Q: The target is a DUF2019 domain-containing protein from Bacillota, possibly just one domain of it: MNKDMIELIEEFIENAIIHGKATYDGDYKRGNKAGDKLFEICQMMKENIGLAQNMLDILLCNDEPNVKIWACSIALDMGYKVIEVEKMLRKLSEMPEIGILGFDAKMILETMDKL

The starting binder is this nanobody: QVQLQESGGGLVQAGGSLRLSCAASGGTISTYALAWFRQAPGKAREFAAGISSSGGVIDYEDSVKGRFTISRDNAKNTMYLQMNSLKPEDTAVYYCAARDVSPAQRYLRGMGPFYWGKGTQVTVSS

Predicted structure:
């Protein structure tokens, strides 16, 4: 928990940063490629709840807005730290400087019926 | 795969109005979150306005709030941006964007692929 988990966390962070930047830049091919990798990591997390929770405890603390947004989405999907994640999403949704990422946070909150 | 085409750009005097359209083909927009971005000369592309698939969430960049209105007409498969009280700093190429948020996406709804139009030029003269 251990080298493989650390590598997954690093890959998650790298691809979430790429995905966020590509969304700003309109580079949909690069963004979609990063999103596909994130979906793969998320599927592995859903198949191993212990691994997922250990990863999320780290990822939810990351300062990058799009890392938080992806981590929040997975945490909600798994029912993990829901109250804390809702608070993080509301904070992100109110940050004008992150542009579309704030809009993304609002859309996630809408799916929770919290808007 | 959905394809997007912007129209309605052009040259307008400061204080004037324009309405941009984004027509979709190759798929319905009803399950898509939609947005407008803009890119001024020499600057990075930036988010201007967004509207959720339900229409229940609408967001604007601070610099356009109160002047721009995003809307969608799913029956016409089209999104609009009404731009009022235009300023020279609104001069940019405007891009429409769509992201599929259908229930068929797995547990990461709202994080699906983004599709982009080719852009339409808006020039606001002083």
């Amino acid at each position: 928990m251990n080298k493989d988990m650390i590598e997954l966390i690093e890959e998650f962070i790298e691809n979430a940063i790429i995905h966020g930047k590509a969304t700003y830049d309109g580079d949909y091919k690069r963004g979609n490629k990063a999103g596909d990798k994130l979906f793969e990591i998320c599927q592995m997390m859903k198949e191993n709840i212990g691994l997922a929770q250990n990863m999320l405890d780290i990822l939810l603390c990351n300062d990058e807005p799009n890392v938080k947004i992806w981590a929040c989405s997975i945490a909600l999907d798994m029912g993990y730290k829901v109250i804390e994640v809702e608070k993080m999403l509301r904070k992100l949704s109110e940050m004008p400087e992150i542009g579309i990422l704030g809009f993304d946070a609002k859309m996630i909150l809408e799916t929770m019926d919290k808007l | 795969q959905v394809q997007l085409q912007e129209s309605g750009g052009g040259l307008v005097q400061a204080g004037g109005s324009l309405r941009l359209s984004c027509a979709a083909s190759g798929g319905t927009i009803s399950t898509y979150a939609l947005a407008w971005f803009r890119q001024a000369p020499g600057k990075a592309r930036e988010f201007a306005a967004g509207i959720s698939s339900s229409g229940g969430v609408i967001d604007y960049e601070d610099s356009v709030k109160g002047r721009f209105t995003i809307s969608r007409d799913n029956a016409k498969n089209t999104m609009y941006l009404q731009m009022n009280s235009l300023k020279p700093e609104d001069t940019a190429v405007y891009y429409c964007a769509a992201r599929d948020v259908s229930p068929a996406q797995r547990y990461l709804r709202g994080m699906g692929p983004f599709y982009w139009g080719k852009g339409t030029q808006v020039t606001v003269s002083s």

A: Every structure and every effect on binding discussed here is a computational prediction, not a measurement.

Q: Numbering each chain sequentially, binder Y107 in CDR3 hydrogen-bonds to the backbone of target F39 and C42 and lies against C42, Q43 and K46. Does Y107F make the association less stable?

A: No, predicted stability is about the same. F107 gives up those contacts and only grazes target D77, so the contacts don't explain the tie. The starting design remains the running best.

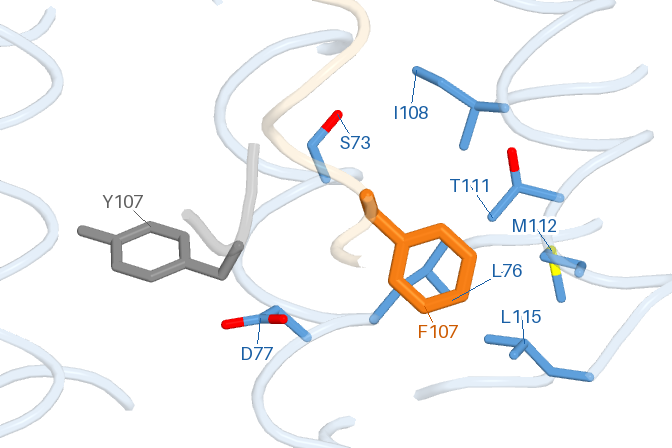
Y107F near target S73, L76, D77 and T111, with the old binder laid onto the new pose, the old side chain gray, the new one orange and target residues blue. Here and below, any dashes link polar atoms that lie close in one sampled model; a bond that most other predictions lack is treated as absent in the text.

Q: In CDR3, binder R99 forms a salt bridge with target D104, while binder Q105 has no steady contact. Should I expect R99F with Q105F to leave binding intact, or change it?

A: Change it, for the better, the prediction says. F99 rests on target I100, and F105 settles among target F39, C42, Q43, K46, I74 and D77. Burying the rings probably outweighs the lost salt bridge, though neither replacement can be credited alone. This mutant becomes the running best.

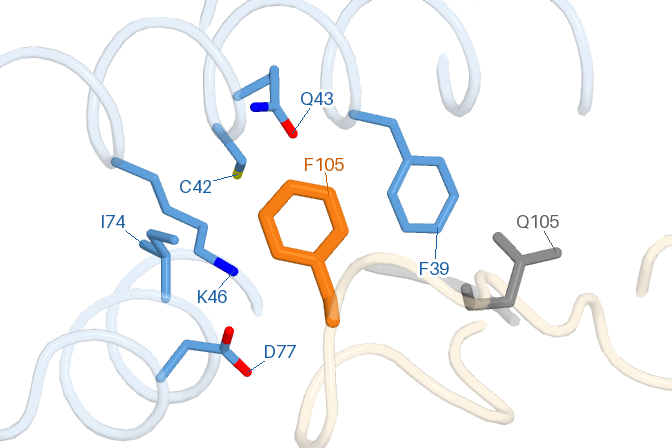
Q105F among target F39, C42, Q43, K46, I74 and D77, with the old binder laid onto the new pose.

Q: Binder D59 in CDR2 touches target F103 and forms a salt bridge with target K106. Binder M111 in CDR3 touches target I69 and W70. Does D59Y with M111T leave binding intact?

A: No, it severely impairs predicted binding. Y59 contacts target G102, F103 and K106 and hydrogen-bonds to the S93 backbone, but cannot form the salt bridge. The shorter T111 reaches only target W70. Either loss could be responsible.

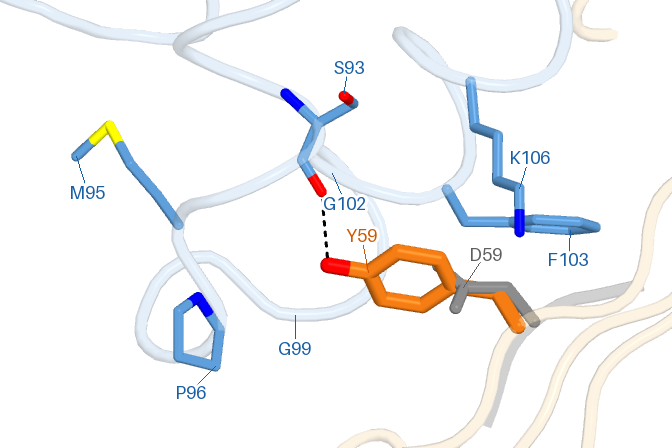
D59Y beside target S93, G102, F103 and K106.

Q: Another mutant pairs D59L, at that same salt bridge, with F105I, at the binder ring lying between target F39 and I74. Can it out-bind the running best?

A: No, it is predicted to fall far short, and no reliable pose emerges from which to read contacts. Removing a charge partner and a broad ring together is plausibly costly, but their shares can't be separated.

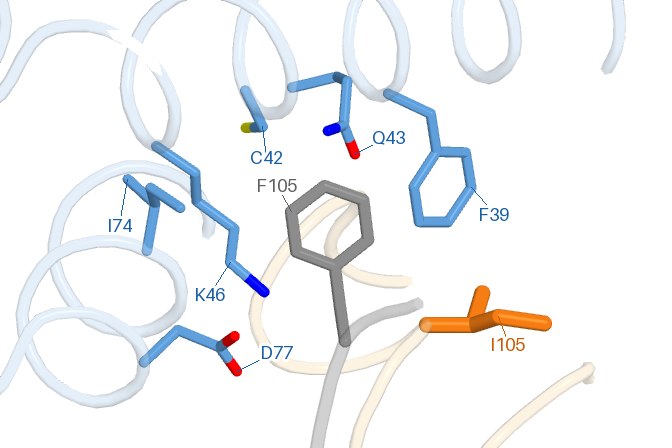
F105I, with the mutant laid onto the earlier design's pose, near target F39, C42, Q43, K46, I74 and D77.

Q: Binder G56 in CDR2 only brushes target E110. Does G56Q make the association less stable?

A: No, the modelled association becomes more stable. Q56 also just brushes target E110, so the contacts don't account for the gain. G56Q joins the running best.

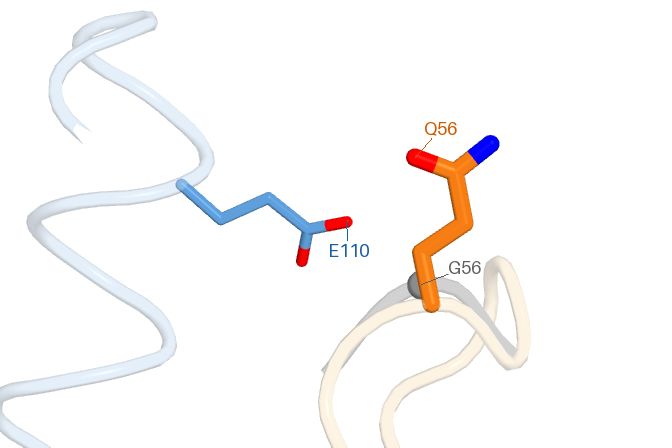
G56Q next to target E110.

Q: Binder R106 in CDR3 hydrogen-bonds through its backbone to target D77. Its side chain lies against target T111 and bonds to that residue's backbone. Should I expect R106L to leave binding intact, or change it?

A: Expect a change for the worse. L106 keeps the backbone bond to target D77 and still touches T111, but its side chain cannot donate a hydrogen bond. That missing bond is the likely cost.

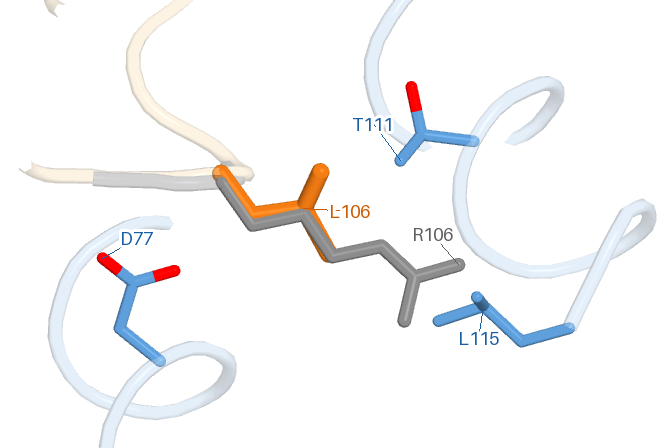
R106L with target D77, T111 and L115.

Q: Binder S54 in CDR2 hydrogen-bonds to target E110. Does S54R leave binding intact?

A: No, it impairs computed binding. R54 lies along target E110 and bonds to its backbone, without forming a salt bridge. A short hydroxyl seems to suit this spot better than a long, flexible side chain, even one of complementary charge.

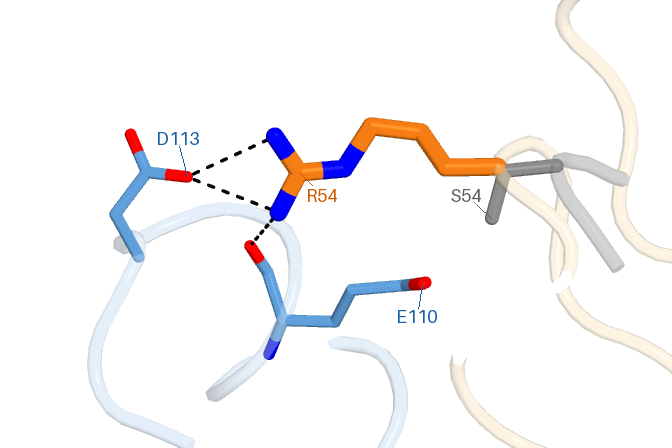
S54R near target E110 and D113.

Q: Binder F114 in CDR3 rests against target N32 and hydrogen-bonds to it through the backbone. Can the F114W mutant out-bind the running best?

A: Yes, it is predicted to. W114 keeps both interactions and extends to target G35 and F39. Glycine leaves an open patch on a helix, which the larger ring probably covers. F114W is carried forward.

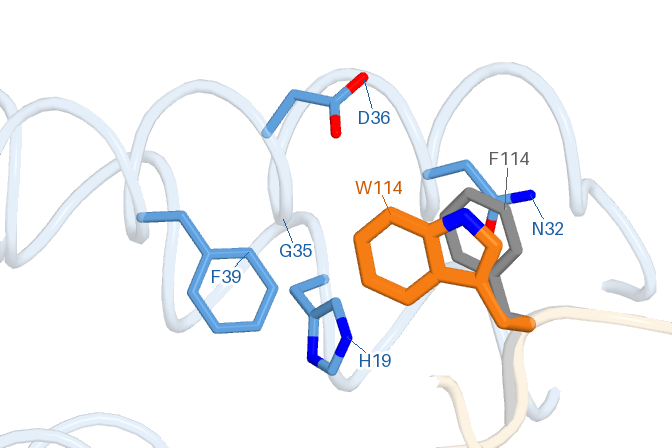
F114W alongside target N32, G35, D36 and F39.

Q: In CDR3, binder G110 lightly touches target D104 and M107, and binder G112 lightly touches target H19 and D104. Does G110L with G112Q make the association less stable?

A: Yes, the predicted association becomes less stable. L110 meets target M107 and I108, while Q112 bonds to target N32 and touches G35. However, binder F37, S102 and Y107 each lose an interaction. The added bulk may displace the loop, though which replacement does so is unclear.

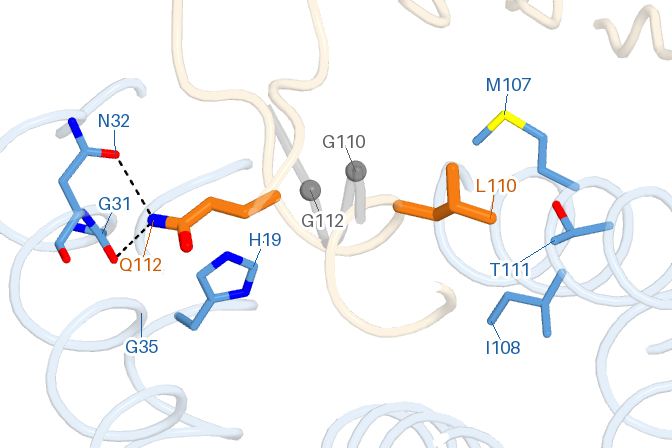
G110L and G112Q with target N32, G35, M107 and I108.

Q: Binder V57 in CDR2 sits against target F103, K106, M107 and E110. Should I expect V57L to leave binding intact, or change it?

A: Leave it intact, according to the prediction. L57 holds target F103, K106 and M107 and trades E110 for L115. A slightly longer aliphatic side chain apparently does the same job. The running best keeps valine.

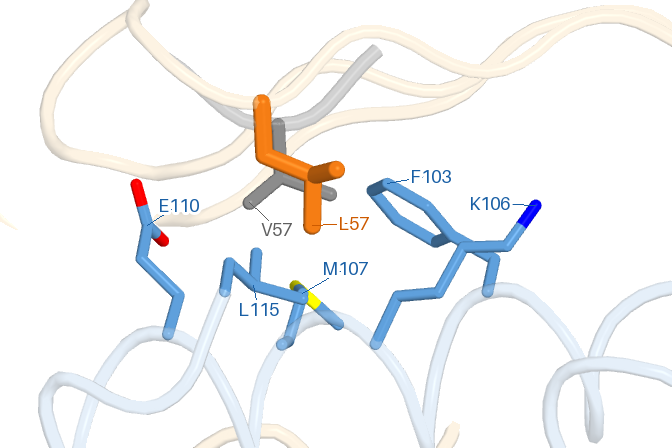
V57L against target F103, K106, M107, E110 and L115.

Q: In the running best, binder F99 touches target I100, F103 and M107. Does F99V leave binding intact?

A: No, it greatly impairs predicted binding. V99 makes no lasting contact, and the binder's framework residues F37 and R45 lose interactions around target Y24. Valine is hydrophobic, but probably too short to reach this nonpolar patch.

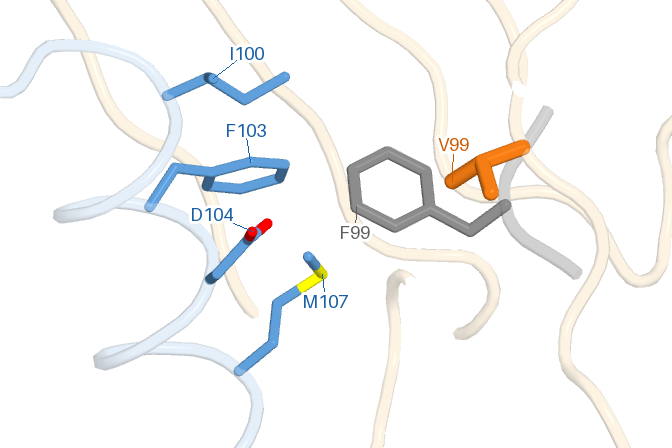
F99V near target I100, F103, D104 and M107.

Q: Back at binder G112, which skims target H19 and D104, can the G112D mutant out-bind the running best?

A: No, it falls far short in the prediction. D112 only grazes target N32, and binder R45 and S102 lose contacts. A carboxylate placed near the acidic target D104 may be repelled, unsettling the loop.

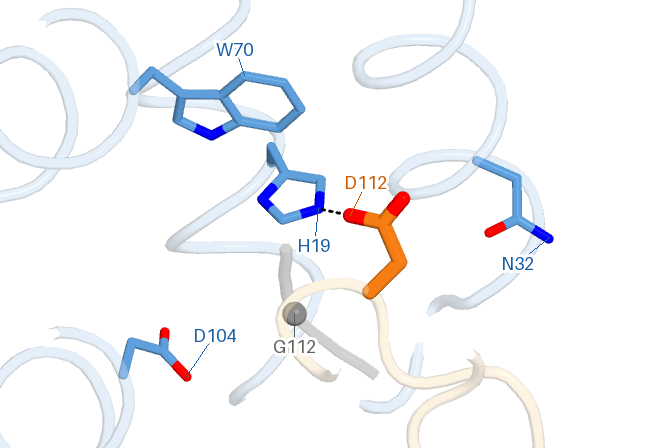
G112D amid target H19, N32, W70 and D104.

Q: Binder A104 in CDR3 makes a backbone hydrogen bond to target K46, and binder F105 occupies the site lined by target F39, C42 and I74. Does A104W with F105K make the association less stable?

A: Yes, the modelled association becomes much less stable. W104 touches target F39, but the bond to K46 is gone and K105 finds no steady partner. Lysine is probably a poor substitute for a buried ring, although the bulky tryptophan may share the blame.

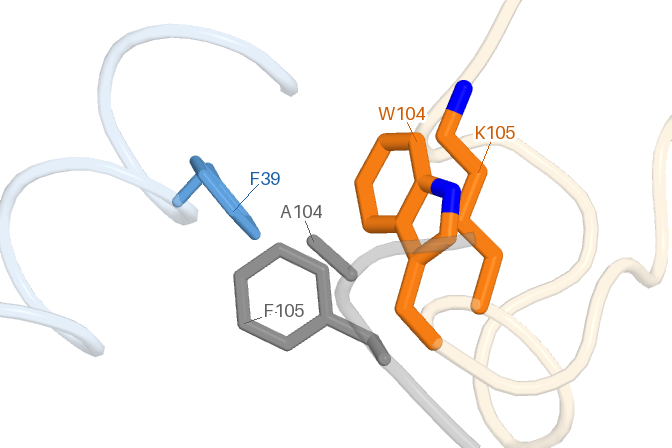
A104W and F105K near target F39, with the old binder laid onto the new pose.

Q: Returning to binder F99 and its contacts with target I100, F103 and M107, should I expect F99D to leave binding intact, or change it?

A: Expect a large change for the worse. D99 has no stable contact, and the framework again loses its hold around target Y24. Nearby target D104 may repel it, but since neutral valine also fares badly, losing the ring is the simpler explanation.

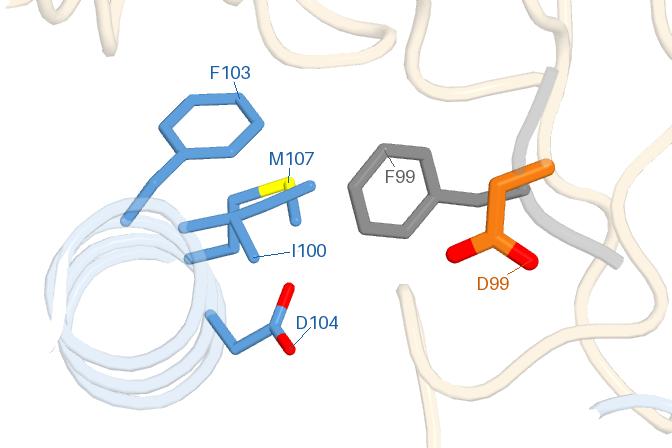
F99D near target I100, F103, D104 and M107.

Q: Binder V57 lies against target F103, K106, M107 and E110. Does V57Y leave binding intact?

A: No, predicted binding is badly impaired. Y57 touches target E110 and gains a hydrogen bond to D113, but abandons F103, K106 and M107. Given the tie with leucine, the site seems to accept modest aliphatic side chains while turning away a ring this large.

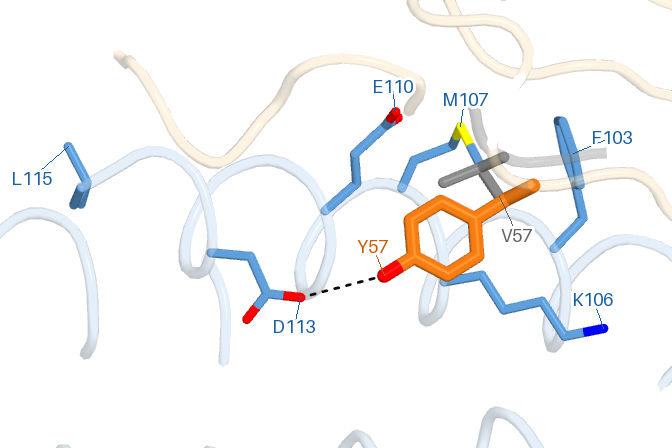
V57Y with target F103, K106, M107, E110 and D113.

Q: In the running best, binder Y107 lies against target S73, L76, D77, T111 and M112, with backbone hydrogen bonds to S73 and D77. Can the Y107S mutant out-bind it?

A: No, it is predicted to fall short. S107 keeps only a faint contact with target S73. The ring probably fills this site and steadies the backbone bonds. The earlier Y107F tie arose when this residue sat elsewhere, so it doesn't show whether the hydroxyl matters here.

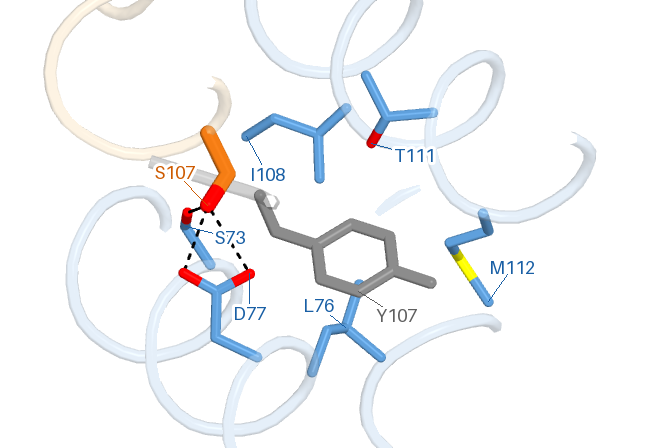
Y107S beside target S73, L76, D77, T111 and M112.

Q: With binder G112 making only glancing contact with target H19 and D104, does G112F make the association less stable?

A: No, computed stability is about the same. F112 gains contact with target H19 and W70, while binder M111 and Y107 lose backbone bonds to target H19 and S73 respectively. These effects may cancel, and the tie suggests that size alone doesn't explain the G112D result. Glycine stays.

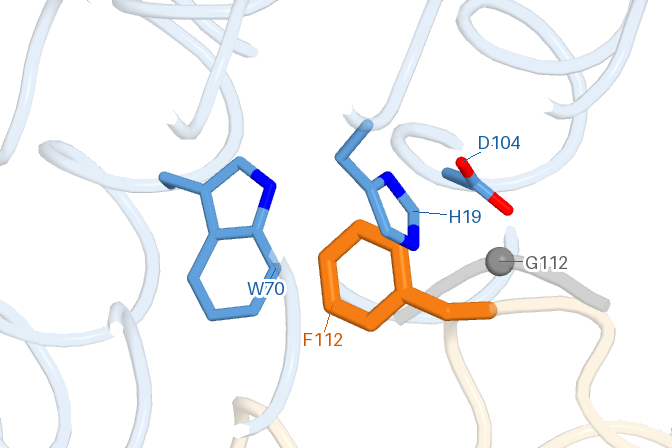
G112F with target H19, W70 and D104.

Q: Binder I51 in CDR2 hardly touches target F103. Should I expect I51P to leave binding intact, or change it?

A: Change it, greatly for the worse, with no trustworthy pose predicted. Proline restricts the backbone and lacks an amide hydrogen, so it may distort the strand leading to binder S52 and S54, which both bond to target E110.

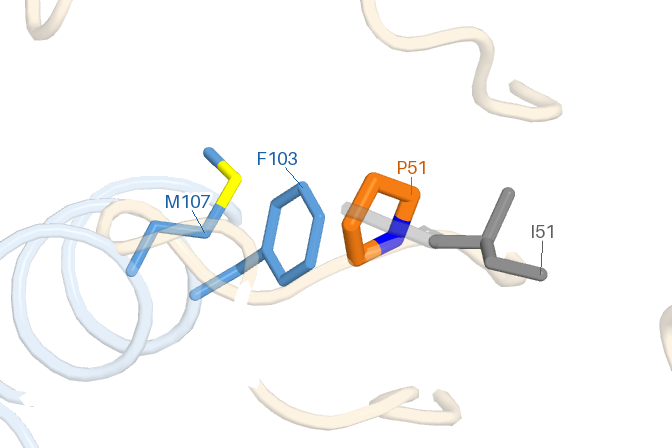
I51P, with the mutant laid onto the earlier design's pose, near target F103 and M107.

Q: Which design is best overall?

A: The one carrying G56Q, R99F, Q105F and F114W. It is predicted to bind far better than the start, with a confidently modelled interface. Its sequence is: QVQLQESGGGLVQAGGSLRLSCAASGGTISTYALAWFRQAPGKAREFAAGISSSGQVIDYEDSVKGRFTISRDNAKNTMYLQMNSLKPEDTAVYYCAAFDVSPAFRYLRGMGPWYWGKGTQVTVSS

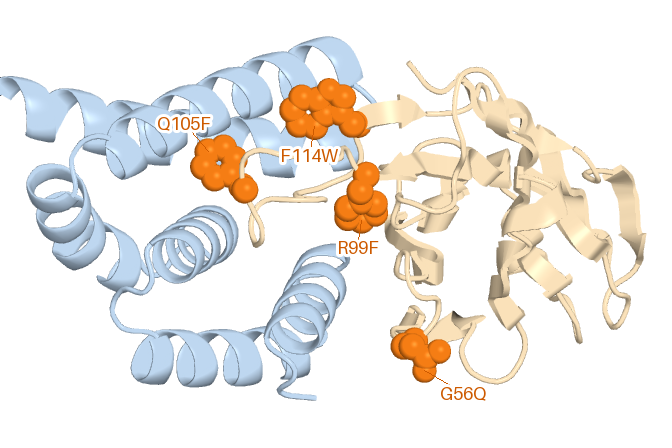
The whole final complex, with the target pale blue, the binder pale orange and the side chains that differ from the start as orange spheres.

Q: What does this target want from a binder?

A: The predictions favor large aromatic side chains in CDR3, set against the target's helices. Binder F99 covers target I100, F103 and M107, binder Y107 lies between target S73 and M112, and binder W114 spans target N32, G35 and F39. Binder F105 fills the site around target F39, C42 and I74, though it is only ever changed alongside another residue.

Around these rings, they favor binder S54 bonding to target E110, binder R106 bonding to the target T111 backbone, and valine or leucine at binder 57. Binder D59 probably earns its place by pairing with target K106, but that evidence also comes from double mutants. Glutamine is favored at binder 56 for no evident reason.

They argue against small side chains at binder 99 and 107, tyrosine at 57, arginine at 54, leucine at 106, aspartate at 112 and proline at 51. New contacts tend to improve predicted binding only when most of the existing ones survive.